# Minibinder substitutions against an unannotated Actinomycetes protein

The target was an unannotated protein from an Actinomycetes bacterium, possibly a single domain of it.

Target sequence: MNFWYAGCAPCRVEMPELVELQDLFLPEGVQFIGVNVRDTAETSLAFARKIGMNFPSVMDAKTGSVVLGFTGVVTPQAVPTTLVIDSEGNVSARVLGRIDKGILKALIETAIKEKP

Starting binder: MTYEELSKKLKKLGFETKLIIEKDKGKKYVVLEMKRIKGARPFTKKDMKEMVLLLHRFFKDLNQQ

A model of the two together, with the target as the first chain:
Amino acid sequence: MNFWYAGCAPCRVEMPELVELQDLFLPEGVQFIGVNVRDTAETSLAFARKIGMNFPSVMDAKTGSVVLGFTGVVTPQAVPTTLVIDSEGNVSARVLGRIDKGILKALIETAIKEKP
Amino acid sequence: MTYEELSKKLKKLGFETKLIIEKDKGKKYVVLEMKRIKGARPFTKKDMKEMVLLLHRFFKDLNQQ
């Protein structure tokens, strides 16, 4: 899961690399999911068209219930944040700030390898 | 799984949802609006895991179509 919003400069910088990683891991059954923490659906879709996002986003700006569900893992000041979530719904890794493509790739591979 | 199935399961977890799909130049762009239902029971850690697994199944199926 990637927590983001359109006005976030580090989010915009990392998004092309997230797009590449989603394409890379799609055959492995990995699904990237964005959580937009501030924008409207219209703004999120406009951003997705502009950069060619290939994964869906959940709009959480109105209630913040998704962010609240990750209390102790995700904070409002820690955007962008990327969570690697295993097949049981457990957080296997957390990346605070802009991702490193090579590190995130390795974290995802580790989560796949640990599948039963 | 269908959106109707997802919506029903998320409603049991205390969320109203709206799926929005835009098609542009042969590409598909997807958002899911989620709102907390007024008066819904407290959202637990177990509920959060269930929500995440439901979203994963739905979006994975949608992306592989």

All structures and binding effects described here were computed, not measured.

## Mutant 1

The binder substitutions Leu32→Met/Lys49→Glu left predicted binding essentially unchanged. Met32, in the second strand, kept the backbone hydrogen bonds to target Ser57 and Met59 but lost contact with Val58. Glu49, in the second helix, gave up the hydrogen bond to target Asn90. Neither lost contact appeared essential, and the starting design remained the incumbent, the best so far.

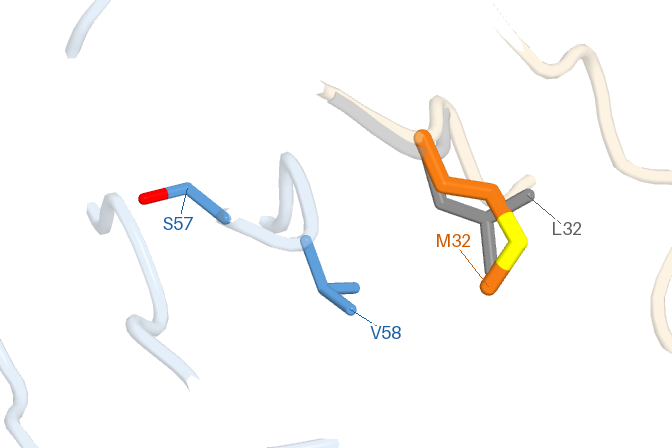
Leu32→Met beside target Ser57 and Val58, with the old side chain gray, the new one orange and target residues blue. Here and below, any dashes link polar atoms that lie close in one sampled model; only those that persist from model to model count as bonds in the text.

## Mutant 2

Lys35→Pro/Lys60→Tyr outperformed the starting design in silico and became the incumbent. On the second helix, Lys60 had packed only against target Gly29. Tyr60 spread across Leu26, Gly29, Val30 and Gln31 and hydrogen-bonded to the Leu26 backbone. Loop position 35 stayed peripheral, so the broad ring with its polar tip was the likelier source of the gain.

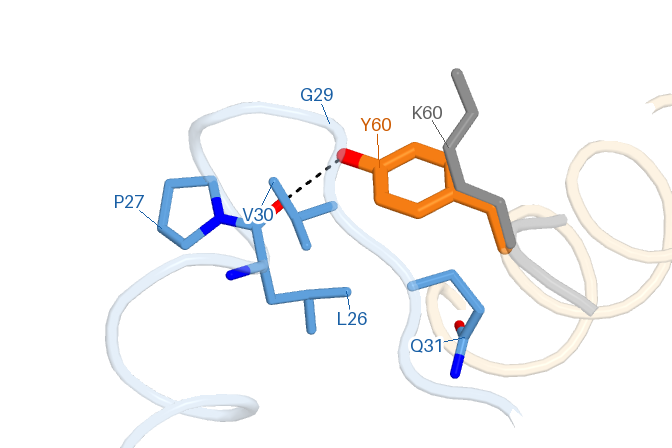
Lys60→Tyr with target Leu26, Pro27, Gly29, Val30 and Gln31.

## Mutant 3

Met48→Phe/Leu55→Pro was predicted to impair binding severely, and no reliable pose emerged. Met48 had rested on target Gly69 and Phe70, whereas Leu55 had hardly reached the target. Proline may have disrupted the second helix, or rigid phenylalanine may have fitted poorly where flexible methionine had lain.

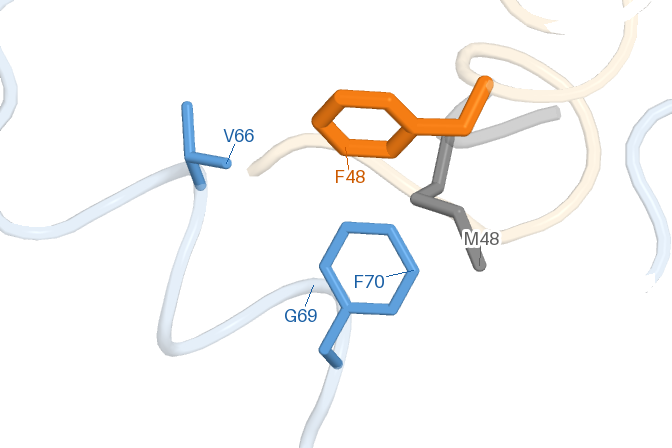
Met48→Phe, overlaid on the earlier pose, with target Val66, Gly69 and Phe70.

## Mutant 4

Phe15→Trp/His56→Asn came out ahead in the prediction and was carried forward. Loop residue Phe15 had packed on target Ser65, and tryptophan, whose ring carries an NH donor, hydrogen-bonded to it. Asn56 lost the histidine's bond to the target Gly29 backbone and only grazed Gln31 and Ile33. Elsewhere, binder Glu33 gained a salt bridge to target Lys62, and binder Phe43 reached target Ser65 and Leu68. These additions plausibly outweighed the loss.

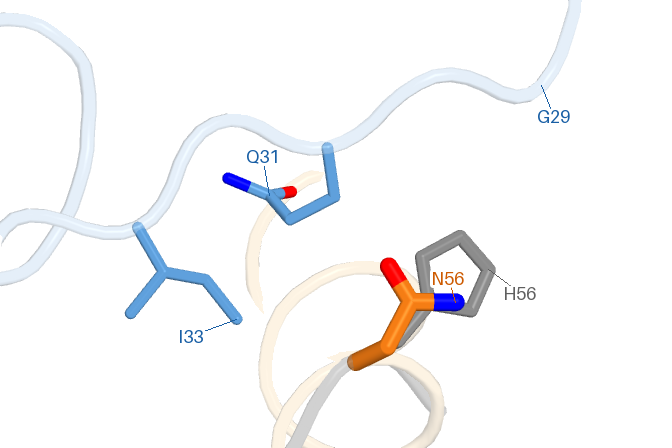
His56→Asn with target Gly29, Gln31 and Ile33.

## Mutant 5

With Glu22→Asp/Gln64→Glu, predicted binding was much weaker. Asp22, in the first strand, kept the salt bridge to target Arg49 but no longer touched Leu45, and Glu64 made no stable contact. The pose shifted, costing binder Trp15 and Arg36 their hydrogen bonds to the target. The shorter acid may have reached Arg49 only at the expense of the wider fit.

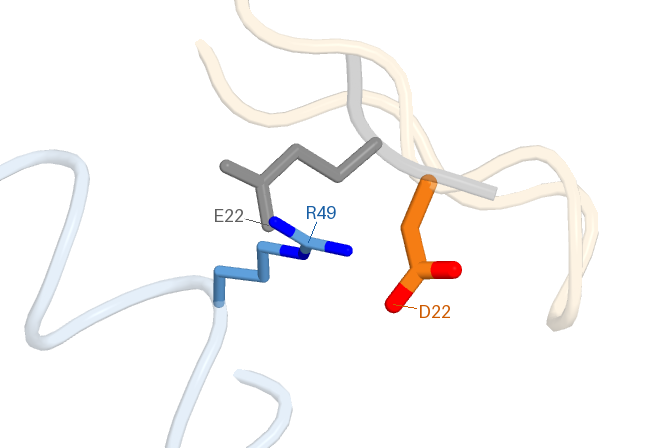
Glu22→Asp beside target Arg49, with the old binder overlaid on the new pose.

## Mutant 6

Lys49→Glu/Tyr60→Glu underperformed in silico. Glu49 again lacked the bond to target Asn90. Glu60 touched target Gly29 and made a backbone hydrogen bond with Gln31, but lost both the packing and the bond at Leu26. Since Glu49 had been tolerated in mutant 1, removal of the tyrosine was the more probable cause.

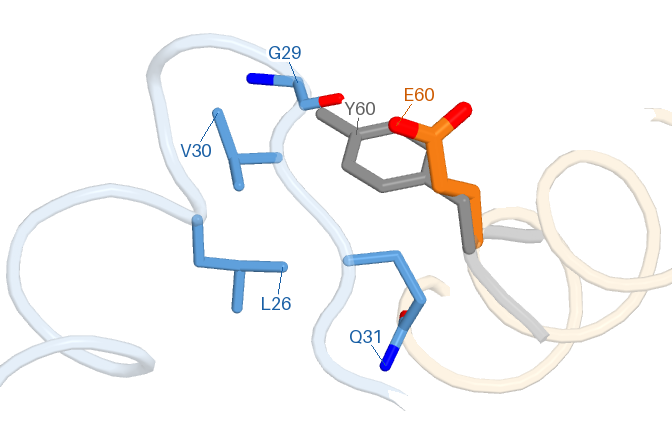
Tyr60→Glu with target Leu26, Gly29, Val30 and Gln31.

## Mutant 7

Val52→Ile/Gln64→Arg came out level with the incumbent in the prediction and was not kept. Ile52 stayed on the hydrophobic target residues Phe70 and Ile85 but lost Met1, while Arg64 found no lasting partner. The patch apparently accepted a slightly larger branched side chain without rewarding it.

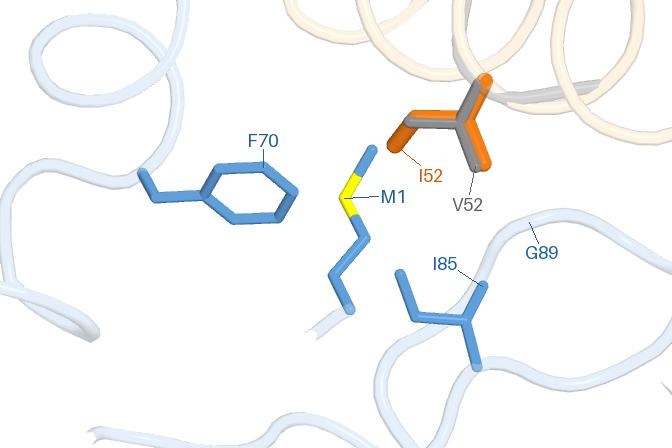
Val52→Ile with target Met1, Phe70, Ile85 and Gly89.

## Mutant 8

Lys49→Tyr/Leu53→Ile was predicted to impair binding. Tyr49 lost the bond to target Asn90, and Ile53 merely brushed Glu88, where leucine had packed on both Glu88 and Gly89. The second helix thus largely let go of this target loop, perhaps because isoleucine branches nearer the backbone than leucine and presents a different shape.

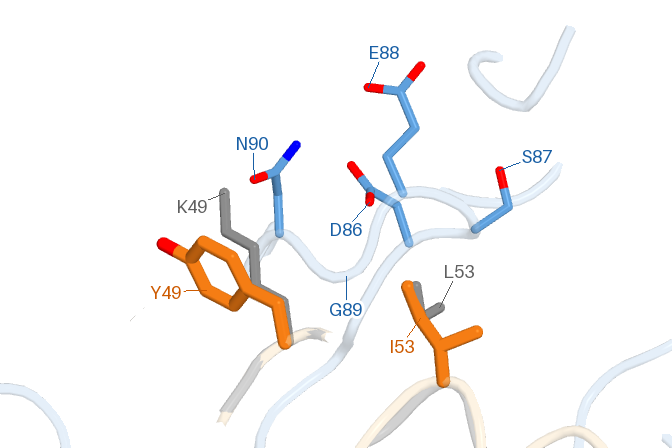
Lys49→Tyr/Leu53→Ile beside the target segment from Asp86 to Asn90.

## Mutant 9

Pro35→Ala/Tyr60→Arg fell behind the incumbent in the prediction. Position 35 remained marginal. Arg60 packed on target Gly29 and Gln31 and bonded to the Gly29 backbone, but did not engage Leu26. Binder Asn63 also left that leucine, and binder Glu33 lost its salt bridge. As in mutant 6, an alternative hydrogen bond did not seem to replace the ring.

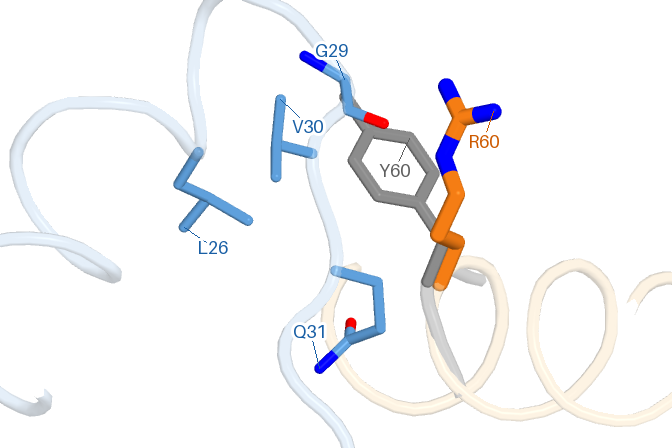
Tyr60→Arg with target Leu26, Gly29, Val30 and Gln31.

## Mutant 10

Asn63→Trp/Gln64→Met made no appreciable difference in silico and was set aside. Trp63 kept contact with target Leu26, added Asn54, Phe55 and Pro56, and traded a hydrogen bond with Gln31 for one with the Asn54 backbone. Met64 also packed on target Leu26. The contacts did not explain why this extra coverage at the helix end brought no gain.

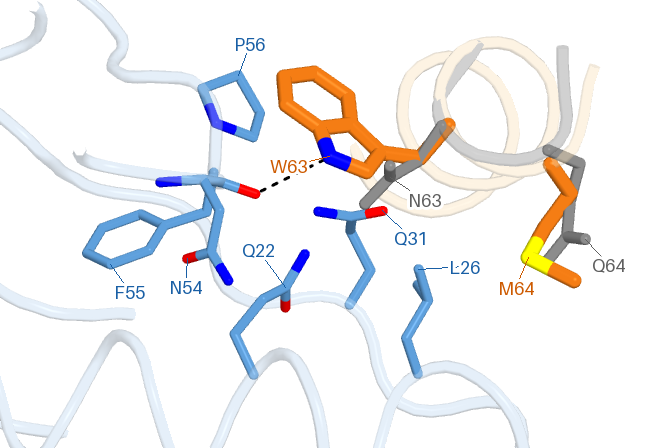
Asn63→Trp/Gln64→Met with target Gln22, Leu26, Gln31, Asn54, Phe55 and Pro56.

## Mutant 11

Predicted binding dropped sharply with Glu33→Phe/Phe59→Leu. Phe33, in the second strand, still packed on target Ala41 and Met59 but could not form the salt bridge to Lys62. Leu59 retained the phenylalanine's partners, target Gln31, Ile33 and Pro56, though its smaller side chain may have filled the site less well. Binder Val31 and Arg36 also lost interactions.

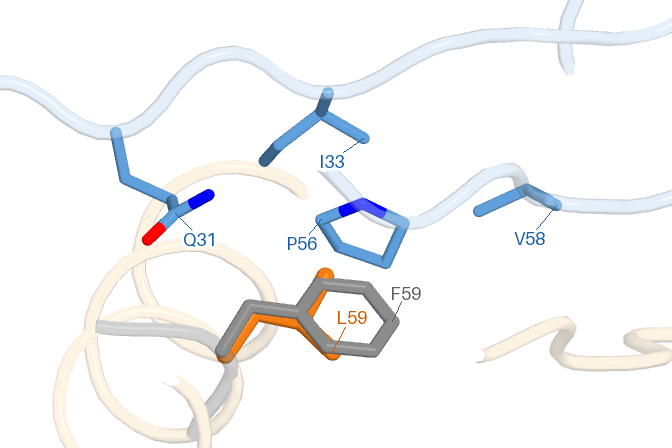
Phe59→Leu with target Gln31, Ile33, Pro56 and Val58.

## Mutant 12

Glu22→Asp/Phe59→Leu underperformed by a wide margin in silico. Asp22 again held target Arg49 without Leu45, and Leu59 now reached only target Pro56, losing Gln31 and Ile33. Each substitution had already featured in a large predicted loss, so both shortened side chains were suspect, although neither had been tested alone.

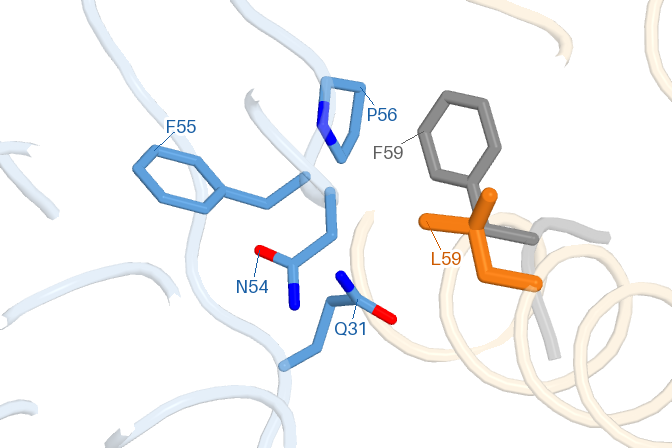
Phe59→Leu with target Gln31, Asn54, Phe55 and Pro56, the old binder overlaid on the new pose.

## Mutant 13

Glu22→Ser/Tyr60→Glu gave weaker predicted binding. Ser22 touched target Leu45 but had no charge to pair with Arg49. Glu60 lost target Leu26 and only skimmed Gly29 and Gln31. The decline resembled that of mutant 6, which also carried Glu60, leaving the cost of the missing salt bridge uncertain.

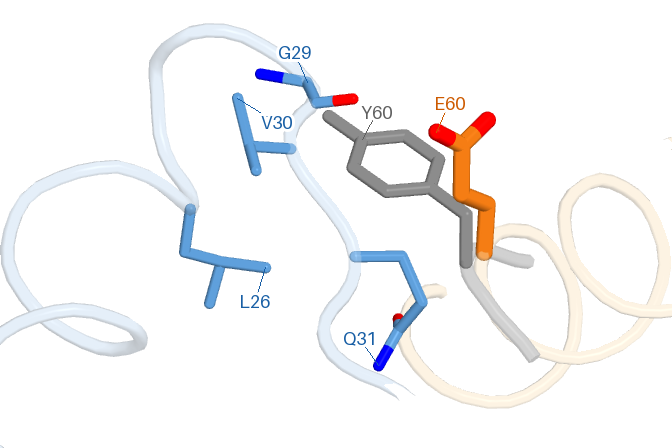
Tyr60→Glu with target Leu26, Gly29, Val30 and Gln31.

## Mutant 14

Leu32→Glu/Met34→Glu came out far behind in the prediction. Glu32 formed a salt bridge to target Lys62, but the backbone hydrogen bonds to Ser57 and Met59 disappeared. Glu34 abandoned the methionine's packing on target Val58. Two carboxylates beside this nonpolar surface probably disturbed the strand pairing, which Met32 had preserved in mutant 1.

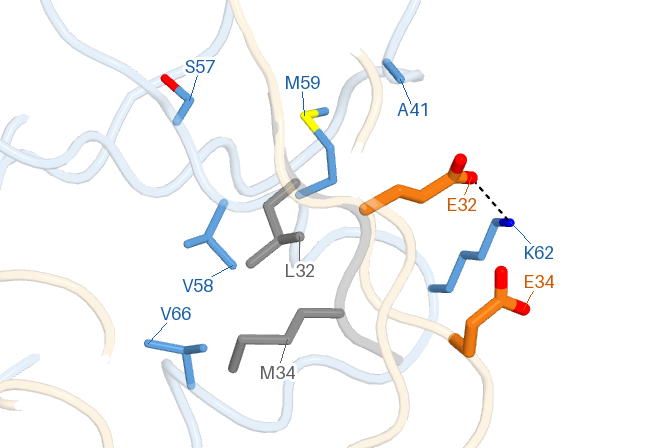
Leu32→Glu/Met34→Glu with target Ala41, Ser57, Val58, Met59, Lys62 and Val66.

## Mutant 15

Tyr29→Leu/Asn63→Ala was predicted to improve binding and became the incumbent. Leu29, in the second strand, kept the packing on target Ala48 and Arg49 but lost Gly52. Ala63 stayed on target Leu26 without the hydrogen bond to Gln31, and binder Glu22 left target Leu45. These reduced contacts did not explain the gain, though alanine's high helix propensity may have helped.

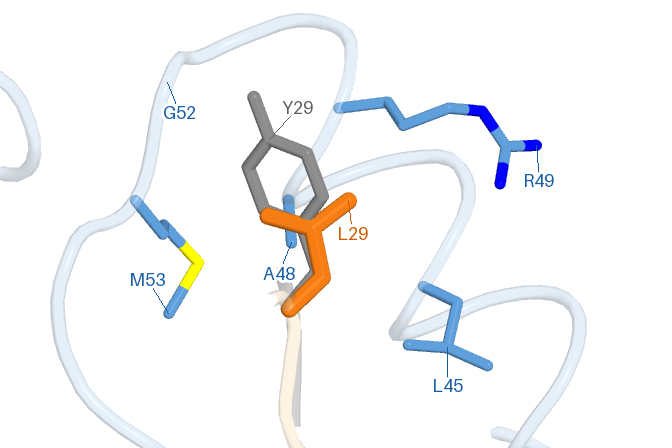
Tyr29→Leu with target Leu45, Ala48, Arg49, Gly52 and Met53.

## Mutant 16

Arg36→Lys/Leu55→Arg greatly weakened predicted binding. Loop residue Lys36 kept the backbone hydrogen bond with target Thr63 but lost Ser65. Arg55 brought a charge against target Val58, which leucine had only grazed. Binder Phe43 lost target Leu68 and Gly69, and binder Met48 lost target Val66, suggesting that the charge had unsettled the neighbouring hydrophobic packing.

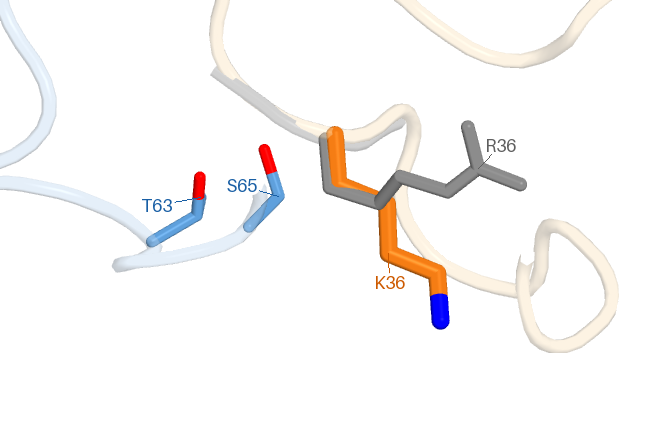
Arg36→Lys with target Thr63 and Ser65.

## Mutant 17

Glu22→Met/Val30→Met underperformed the incumbent in silico. Met22 packed on target Leu45 and Arg49 in place of the salt bridge. Met30 maintained backbone pairing with target Ser57 but lost the valine's contact with Pro56. Either the missing charge or the loss of a compact, strand-favoring residue could have been responsible.

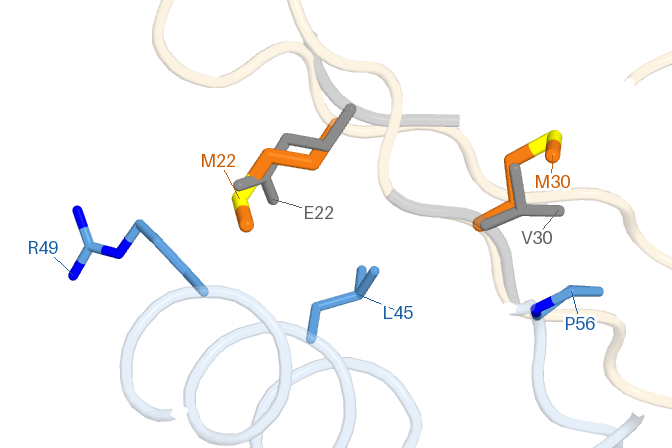
Glu22→Met/Val30→Met with target Leu45, Arg49 and Pro56.

## Final design and target preferences

Mutant 15 was the best design overall, with a confidently modelled interface and much stronger predicted binding than the start. It carried Phe15→Trp/Tyr29→Leu/Lys35→Pro/His56→Asn/Lys60→Tyr/Asn63→Ala.

Final binder: MTYEELSKKLKKLGWETKLIIEKDKGKKLVVLEMPRIKGARPFTKKDMKEMVLLLNRFFYDLAQQ

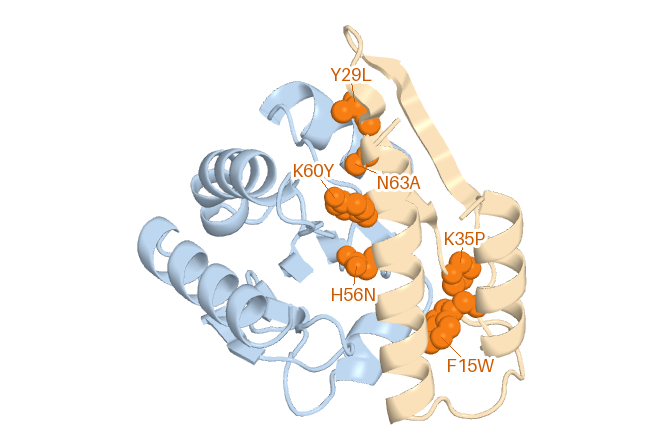
The final complex, with the target pale blue, the binder pale orange and side chains that differ from the start as orange spheres.

Because substitutions came in pairs, preferences at single positions remained inferences. The predictions favored a binder strand whose Val30 and Leu32 paired with the backbone of target Ser57 and Met59, supported by nonpolar Leu29, Val31 and Met34. On its flanks, binder Glu22 and Glu33 met target Arg49 and Lys62, while binder Trp15 and Arg36 hydrogen-bonded to target Ser65 and Thr63.

Along the second helix, they favored hydrophobic binder residues at 48, 52 and 53, covering target Phe70, Ile85 and the Glu88–Gly89 loop. Aromatic rings were preferred next, with binder Phe59 on target Ile33 and Pro56, and binder Tyr60 both packing on and hydrogen-bonding to target Leu26. Alanine sufficed at binder position 63, and added bulk at 63 and 64 brought no benefit.

The predictions argued against acids at binder positions 32 and 34, proline or arginine at 55, shortening Glu22 or Phe59, and exchanging Tyr60 for a charged residue.